Side-chain changes in a nanobody designed against a bacterial cyclase

Target, a bacterial cyclase: MPTIFLQHRVADYESWRPAYDEDVERRSAAGLSEIGVFRKTGDENLVLLVWGAENVESFQAMLNSEDLKHKMQEAGVVSEPEIWIGEGL

Starting nanobody (numbered sequentially along the chain): QVQLQESGGGLVQPGGSLRLSCAASGSISSFYVMGWYRQAPGKQRELVAAIFSDGSTTYADSVKGRFTISRDNAKNTVYLQMNSLKPEDTAVYYCTAVESGTTDQYWGQGTQVTVSS

Modelled complex:
Amino acid sequence: MPTIFLQHRVADYESWRPAYDEDVERRSAAGLSEIGVFRKTGDENLVLLVWGAENVESFQAMLNSEDLKHKMQEAGVVSEPEIWIGEGL
Amino acid sequence: QVQLQESGGGLVQPGGSLRLSCAASGSISSFYVMGWYRQAPGKQRELVAAIFSDGSTTYADSVKGRFTISRDNAKNTVYLQMNSLKPEDTAVYYCTAVESGTTDQYWGQGTQVTVSS
Repeated sequence: MPTIFLQHRVADYESWRPAYDEDVERRSAAGLSEIGVFRKTGDENLVLLVWGAENVESFQAMLNSEDLKHKMQEAGVVSEPEIWIGEGL
Repeated sequence: QVQLQESGGGLVQPGGSLRLSCAASGSISSFYVMGWYRQAPGKQRELVAAIFSDGSTTYADSVKGRFTISRDNAKNTVYLQMNSLKPEDTAVYYCTAVESGTTDQYWGQGTQVTVSS
């Protein structure tokens, strides 16, 4: 099963986190399951999201949608995501 | 190296208007996003509005239709026009910006907006 590592900056973690938590149904519909949410030590608005993915195509379709772009902007995401995808062994 | 300076806050009656300005100074290449957050006493800081480098904007639901964000790139300045102000808009308003290349994030010191009879 592919694992997705997605890093982006949020303007303010405390205001971003509830919006992220509330958007769980979009992630579930894209076949994503949360493995973890991490804040970078020393740069606490730099967030690493780790998801298990049922398939990469569904993830990329979600990521490229205009609706998610607007939701991320509203939640205070303030950088383009940096993405690394790998296979679990 | 980048500093953000807010201005334009103050006391206003309900239904009134204010225009906030945030000027950026220092070594600046370009901003991916500039915007405004606010914090009322005892509350979490919340997004008010942001304007992105592609011209797209976002607003909190509580301010849609009343507030307008705009940007003057020649002056490295972002504005927040606040119309139909309500007592619940009372807060310290903070400017924020994220630099395109470095993704470095900057905050202003805040300006007080008070909506009261």

All structures and binding outcomes here were computed, not measured.

1. The first mutant combined Y32E in CDR1 with F52S in CDR2. Y32 had packed against target loop residues V78, S79 and E80, hydrogen-bonding to E80, while F52 lay against target Q73. The pair lowered predicted affinity, and the starting design remained the running best. No reliable binding pose emerged. Losing both rings, or bringing a negative charge near target E80, may have been responsible.

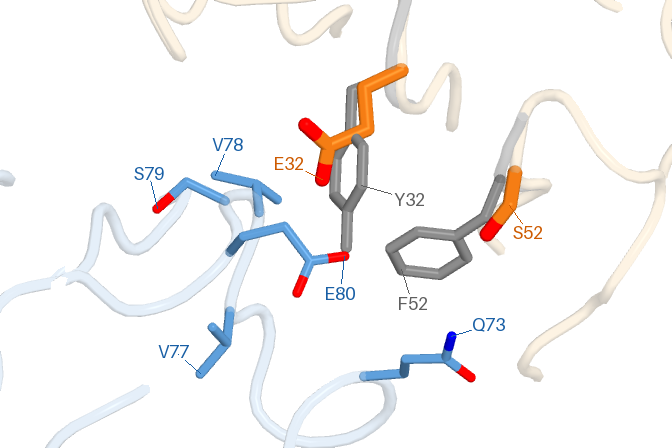
Y32E and F52S overlaid on the earlier pose near target Q73 and V77–E80, with old side chains gray, new ones orange and target residues blue. Here and below, any dashes link polar atoms that lie close in one sampled model; some don't hold up in repeat predictions, and the text doesn't count them.

2. V33T altered a CDR1 valine that packed against target V78. It left the nanobody a stronger predicted binder and became the running best. Threonine, similar in shape but bearing a hydroxyl, kept the packing and added a hydrogen bond to the V78 backbone, which probably explained the gain. The pose also shifted: binder L47 moved from target E74 to A11, V98 reached target S79, and the G101 backbone bonded to target E80, while binder Q105 lost its bond to A11.

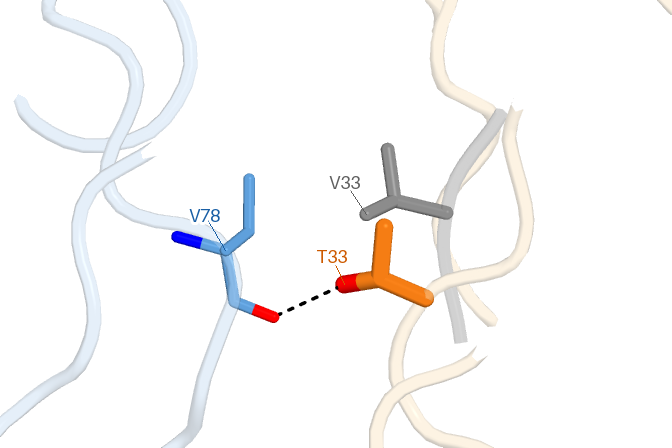
V33T beside target V78.

3. G101N added a side chain to the CDR3 glycine whose backbone bonded to target E80. Predicted affinity went down, and the change was dropped. N101 made no lasting contact, and the pose shifted, partly reverting to the starting contacts. Glycine may have allowed a backbone conformation that asparagine adopted less readily.

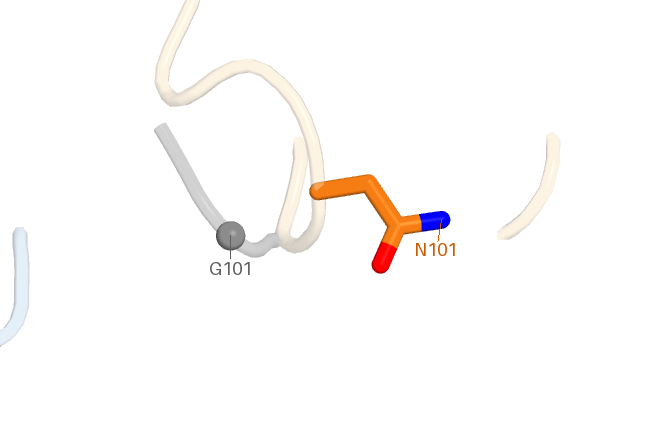
G101N, with the old binder overlaid on the new pose and no target residue near enough to draw.

4. This mutant paired D54W in CDR2 with T103H in CDR3. D54 had formed a salt bridge with target K69. T103 had packed against target Q7, H8, L46, S79 and E82, its backbone bonding to R9 and E82. In the model, the pair likely disfavored complex formation, and it was set aside. W54 hydrogen-bonded to target Q73, and H103 to S79 and E82, but the salt bridge and the bond from binder G101 to target E80 disappeared. The new bonds apparently did not compensate.

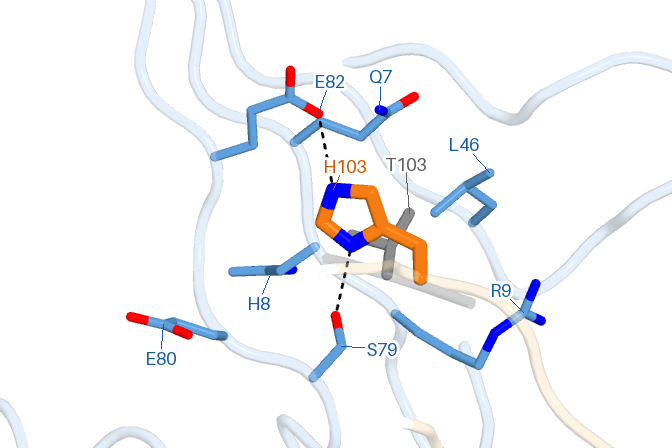
T103H among target Q7, H8, R9, L46, S79, E80 and E82.

5. T103H was next combined with D54S, again replacing the threonine on the target's Q7–R9 strand and the aspartate paired with target K69. These changes hurt predicted binding, so the running best stood. H103 bonded to the backbone of target Q7 and E80, whereas S54 held no stable contact. This mutant and the previous one both lacked the salt bridge and both carried H103, so either feature could have been at fault.

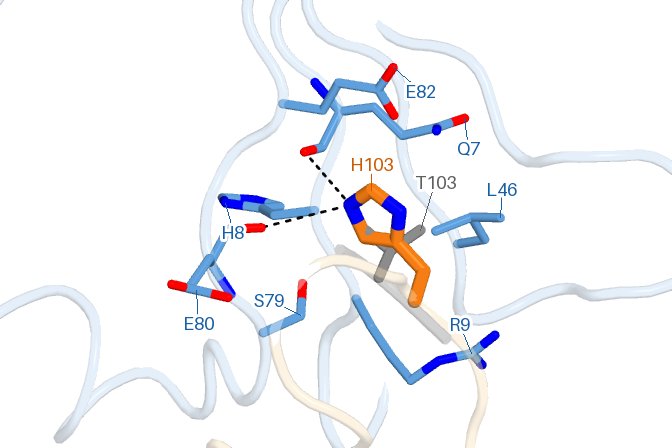
T103H beside target Q7–R9, L46, S79, E80 and E82.

6. Y32L and T33D changed neighboring CDR1 residues. Y32 had covered target V78–E80, and T33 had packed against V78 and bonded to its backbone. The model expected binding to fall sharply, and neither change was kept. The complex could not be placed with confidence. Leucine lacked the flat ring, and aspartate would have put a charge against a hydrophobic valine, but their effects were not separated.

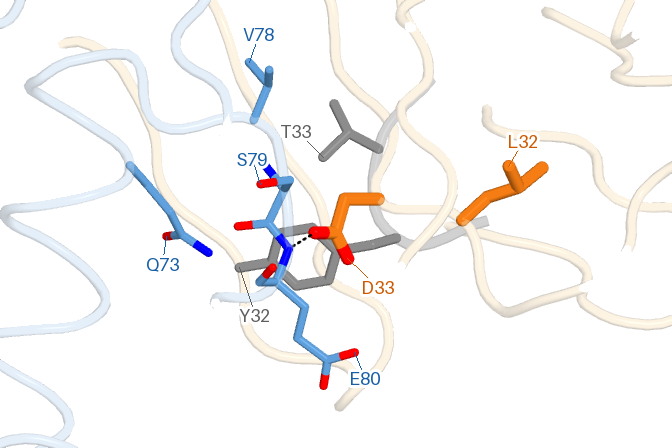
Y32L and T33D near target Q73 and V78–E80.

7. F52Y added a hydroxyl to the ring resting on target Q73, while G101I replaced the glycine bonded to target E80. Together they greatly lowered predicted affinity and were discarded. No dependable pose was found. Given the result with G101N, the bulky, branched isoleucine was the likelier cause.

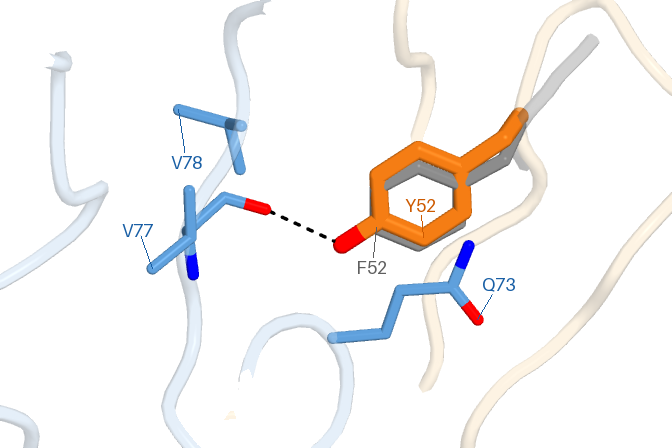
F52Y near target Q73, V77 and V78.

8. F52Y, at the ring on target Q73, was then paired with T102H, at a CDR3 residue that only grazed target S79, E80 and E82. This mutant was a stronger predicted binder and became the running best. Y52 kept its packing and added a hydrogen bond to the backbone of target V77. H102 remained peripheral, and binder T103 lost contacts with target H8, S79 and E82. The new bond was a plausible benefit, although neither change was tested alone. The result also pointed to G101I as the previous mutant's problem.

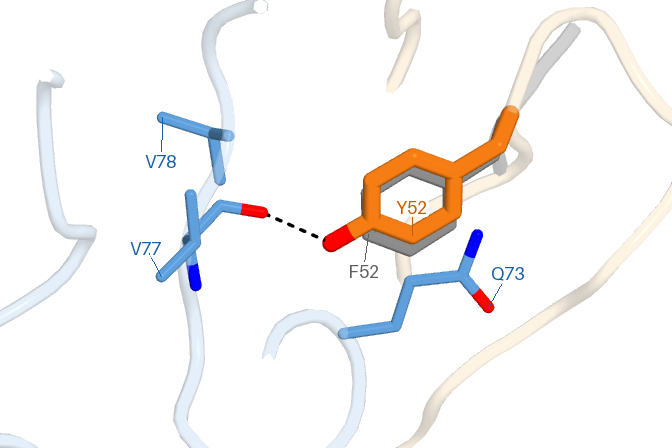
F52Y beside target Q73, V77 and V78.

9. Y32F removed the hydroxyl from the ring covering target V78, S79 and E80. Predicted affinity declined, and tyrosine was retained. F32 packed against the same residues, while binder T58 lost contact with target Q73 and binder T103 regained S79. These contacts did not clearly explain the decline, though a polar group on the ring may have suited this partly polar loop.

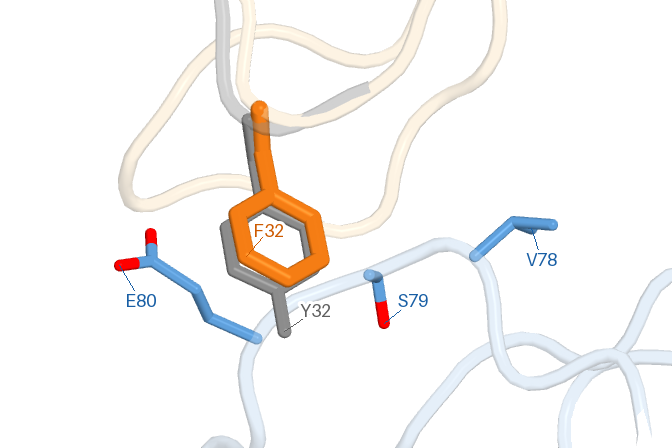
Y32F against target V78, S79 and E80.

10. Y52S and T58G shortened CDR2 residues that both packed against target Q73, with Y52 also bonding to the V77 backbone. The pair was predicted to disfavor complex formation strongly and was rejected. The model found no convincing pose. Serine and glycine were probably too small to cover the target helix at Q73.

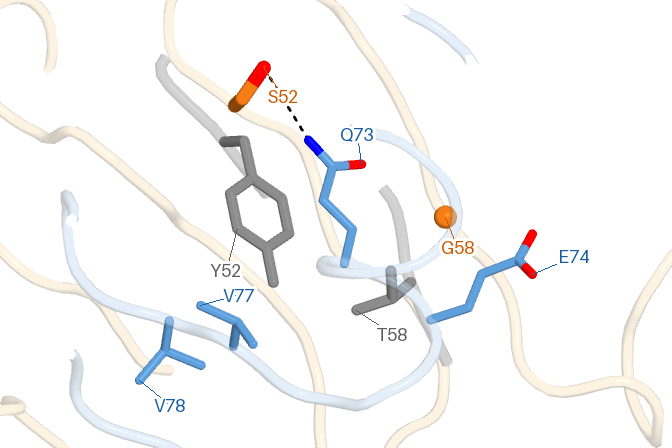
Y52S and T58G near target Q73, E74, V77 and V78.

11. T33W and D54N replaced the threonine bonded to the backbone of target V78 and the aspartate paired with target K69. They hurt predicted binding and were not carried forward. W33 still packed against V78 but made no hydrogen bond, and neutral N54 merely brushed target Q73. Binder Y37 and L47 lost target A11, and T58 lost Q73, although binder T103 gained contacts with target Q7 and H8. The missing polar interactions or the tryptophan's bulk could have accounted for the result.

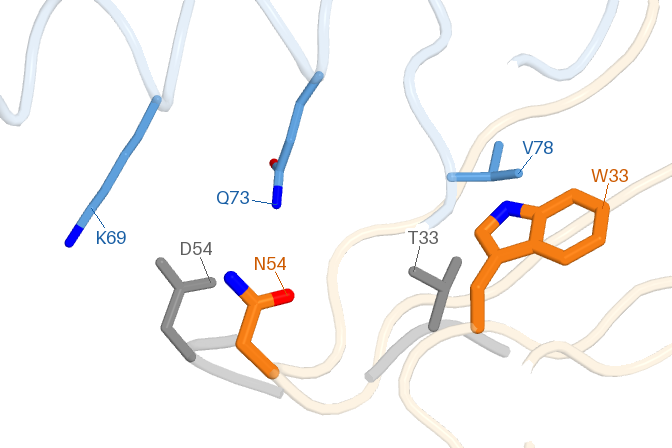
T33W and D54N near target K69, Q73 and V78.

12. Y32K put a flexible, positive side chain in place of the ring on target V78–E80. The model expected binding to fall steeply, and the running best was unchanged. No trustworthy pose was obtained. Although lysine might have paired with target E80, this position seemed to need a broad packing surface more than a complementary charge.

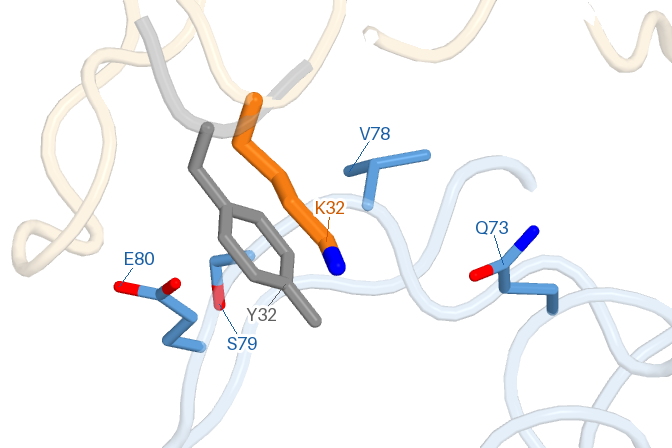
Y32K near target Q73 and V78–E80.

13. Y32W enlarged the ring on target V78–E80, and S56Y replaced a CDR2 serine that scarcely reached target H70 and Q73. The pair raised predicted affinity and became the running best. W32 packed against S79 and E80 but no longer V78. Y56 lay across target H70, Q73 and E74 and hydrogen-bonded to E74, while binder Y52 gained a bond to the Q73 backbone. Fuller coverage of the helix was a likely contributor, but the credit could not be divided between the changes.

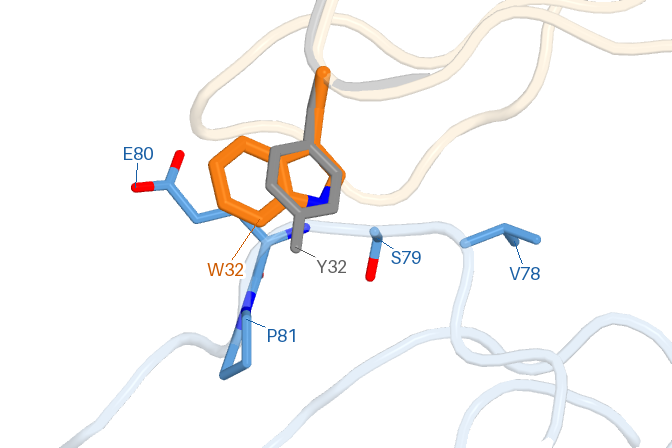
Y32W beside target V78, S79, E80 and P81.

14. V98Q changed a CDR3 valine that packed against target V78 and S79. It left the nanobody a weaker predicted binder and was dropped. Q98 kept contact with V78, lost S79 and formed no hydrogen bond in return. A compact, nonpolar side chain apparently fitted better than a longer, polar one.

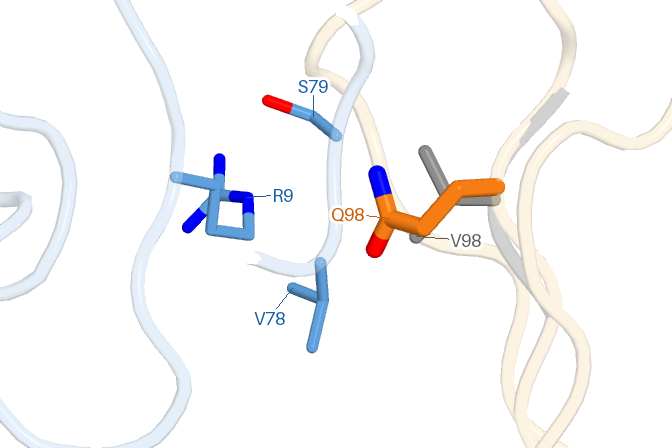
V98Q near target R9, V78 and S79.

15. G101V replaced the glycine whose backbone bonded to target E80. Predicted affinity dropped markedly, so glycine stayed. V101 had no persistent target contact, and the loss of an unfavorable approach between binder D54 and target E66 did not rescue the mutant. Together with the asparagine and isoleucine results, this suggested that the CDR3 loop needed glycine's small size or backbone freedom.

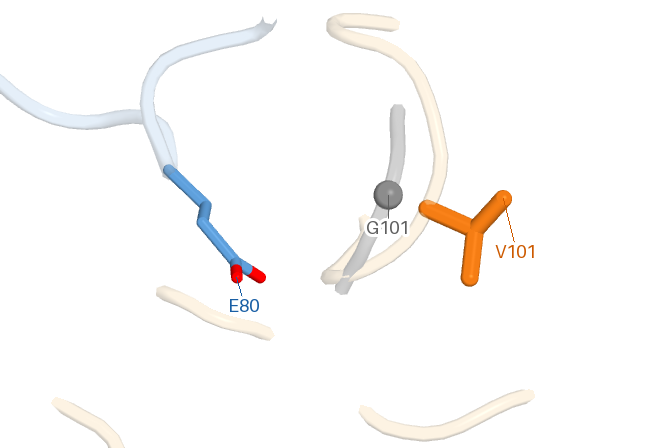
G101V near target E80.

16. D54P and Y56I both altered CDR2. D54 had packed and formed a salt bridge with target K69, while lying near the like-charged E66. Y56 had covered target H70, Q73 and E74 and bonded to E74. The pair was predicted to disfavor complex formation heavily and was not kept. No pose could be assigned with confidence. Neither new side chain could supply the lost polar interactions, and proline may also have distorted the loop.

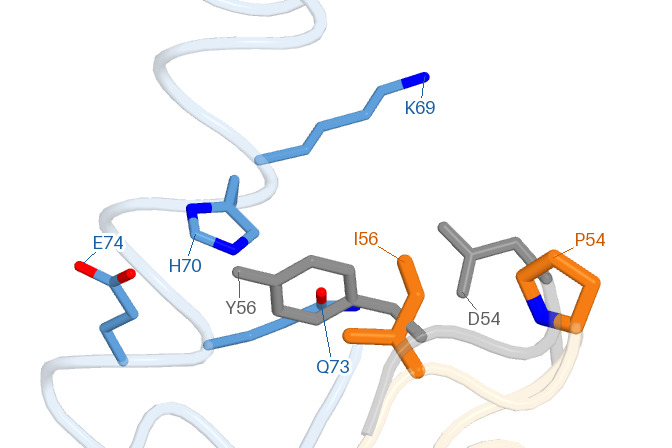
Y56I and D54P near target K69, H70, Q73 and E74.

The overall best was mutant 13, carrying Y32W, V33T, F52Y, S56Y and T102H. Its interface was modelled with confidence, and it was predicted to bind far better than the starting design.

Final sequence: QVQLQESGGGLVQPGGSLRLSCAASGSISSFWTMGWYRQAPGKQRELVAAIYSDGYTTYADSVKGRFTISRDNAKNTVYLQMNSLKPEDTAVYYCTAVESGHTDQYWGQGTQVTVSS

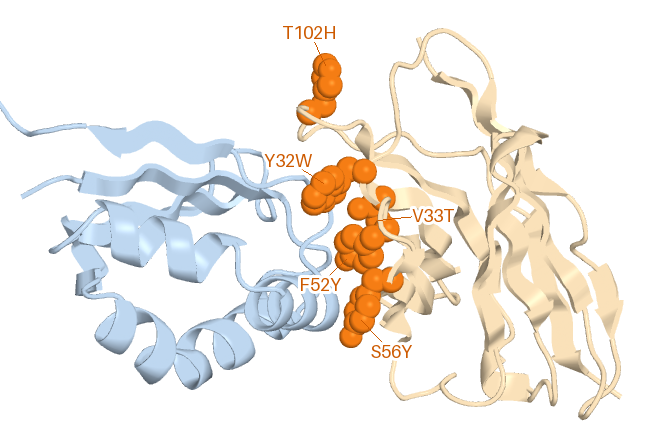
The final complex, with the target pale blue, the binder pale orange and side chains that differ from the start as orange spheres.

On the target's V77–E80 loop, the predictions favored a large aromatic residue with a polar group at binder position 32, a small hydrogen-bonding threonine at 33, a compact valine at 98 and glycine at 101. On the target helix from K69 to E74, they favored tyrosines at binder positions 52 and 56, which combined packing with hydrogen bonds, alongside T58 and a negative D54 facing target K69. Support for these helix contacts, and for W32, came from paired changes. Binder T103 and Q105 met the target strand at R9, and framework residues Y37 and L47 rested on target A11, while H102 had no clear role.

The predictions argued against charged or non-aromatic residues at binder position 32, a longer polar residue at 98 and each side chain tried at 101. Less certainly, they discouraged charge or bulk at 33, shrinking 52, 56 or 58, removing the charge at 54, and histidine at 103.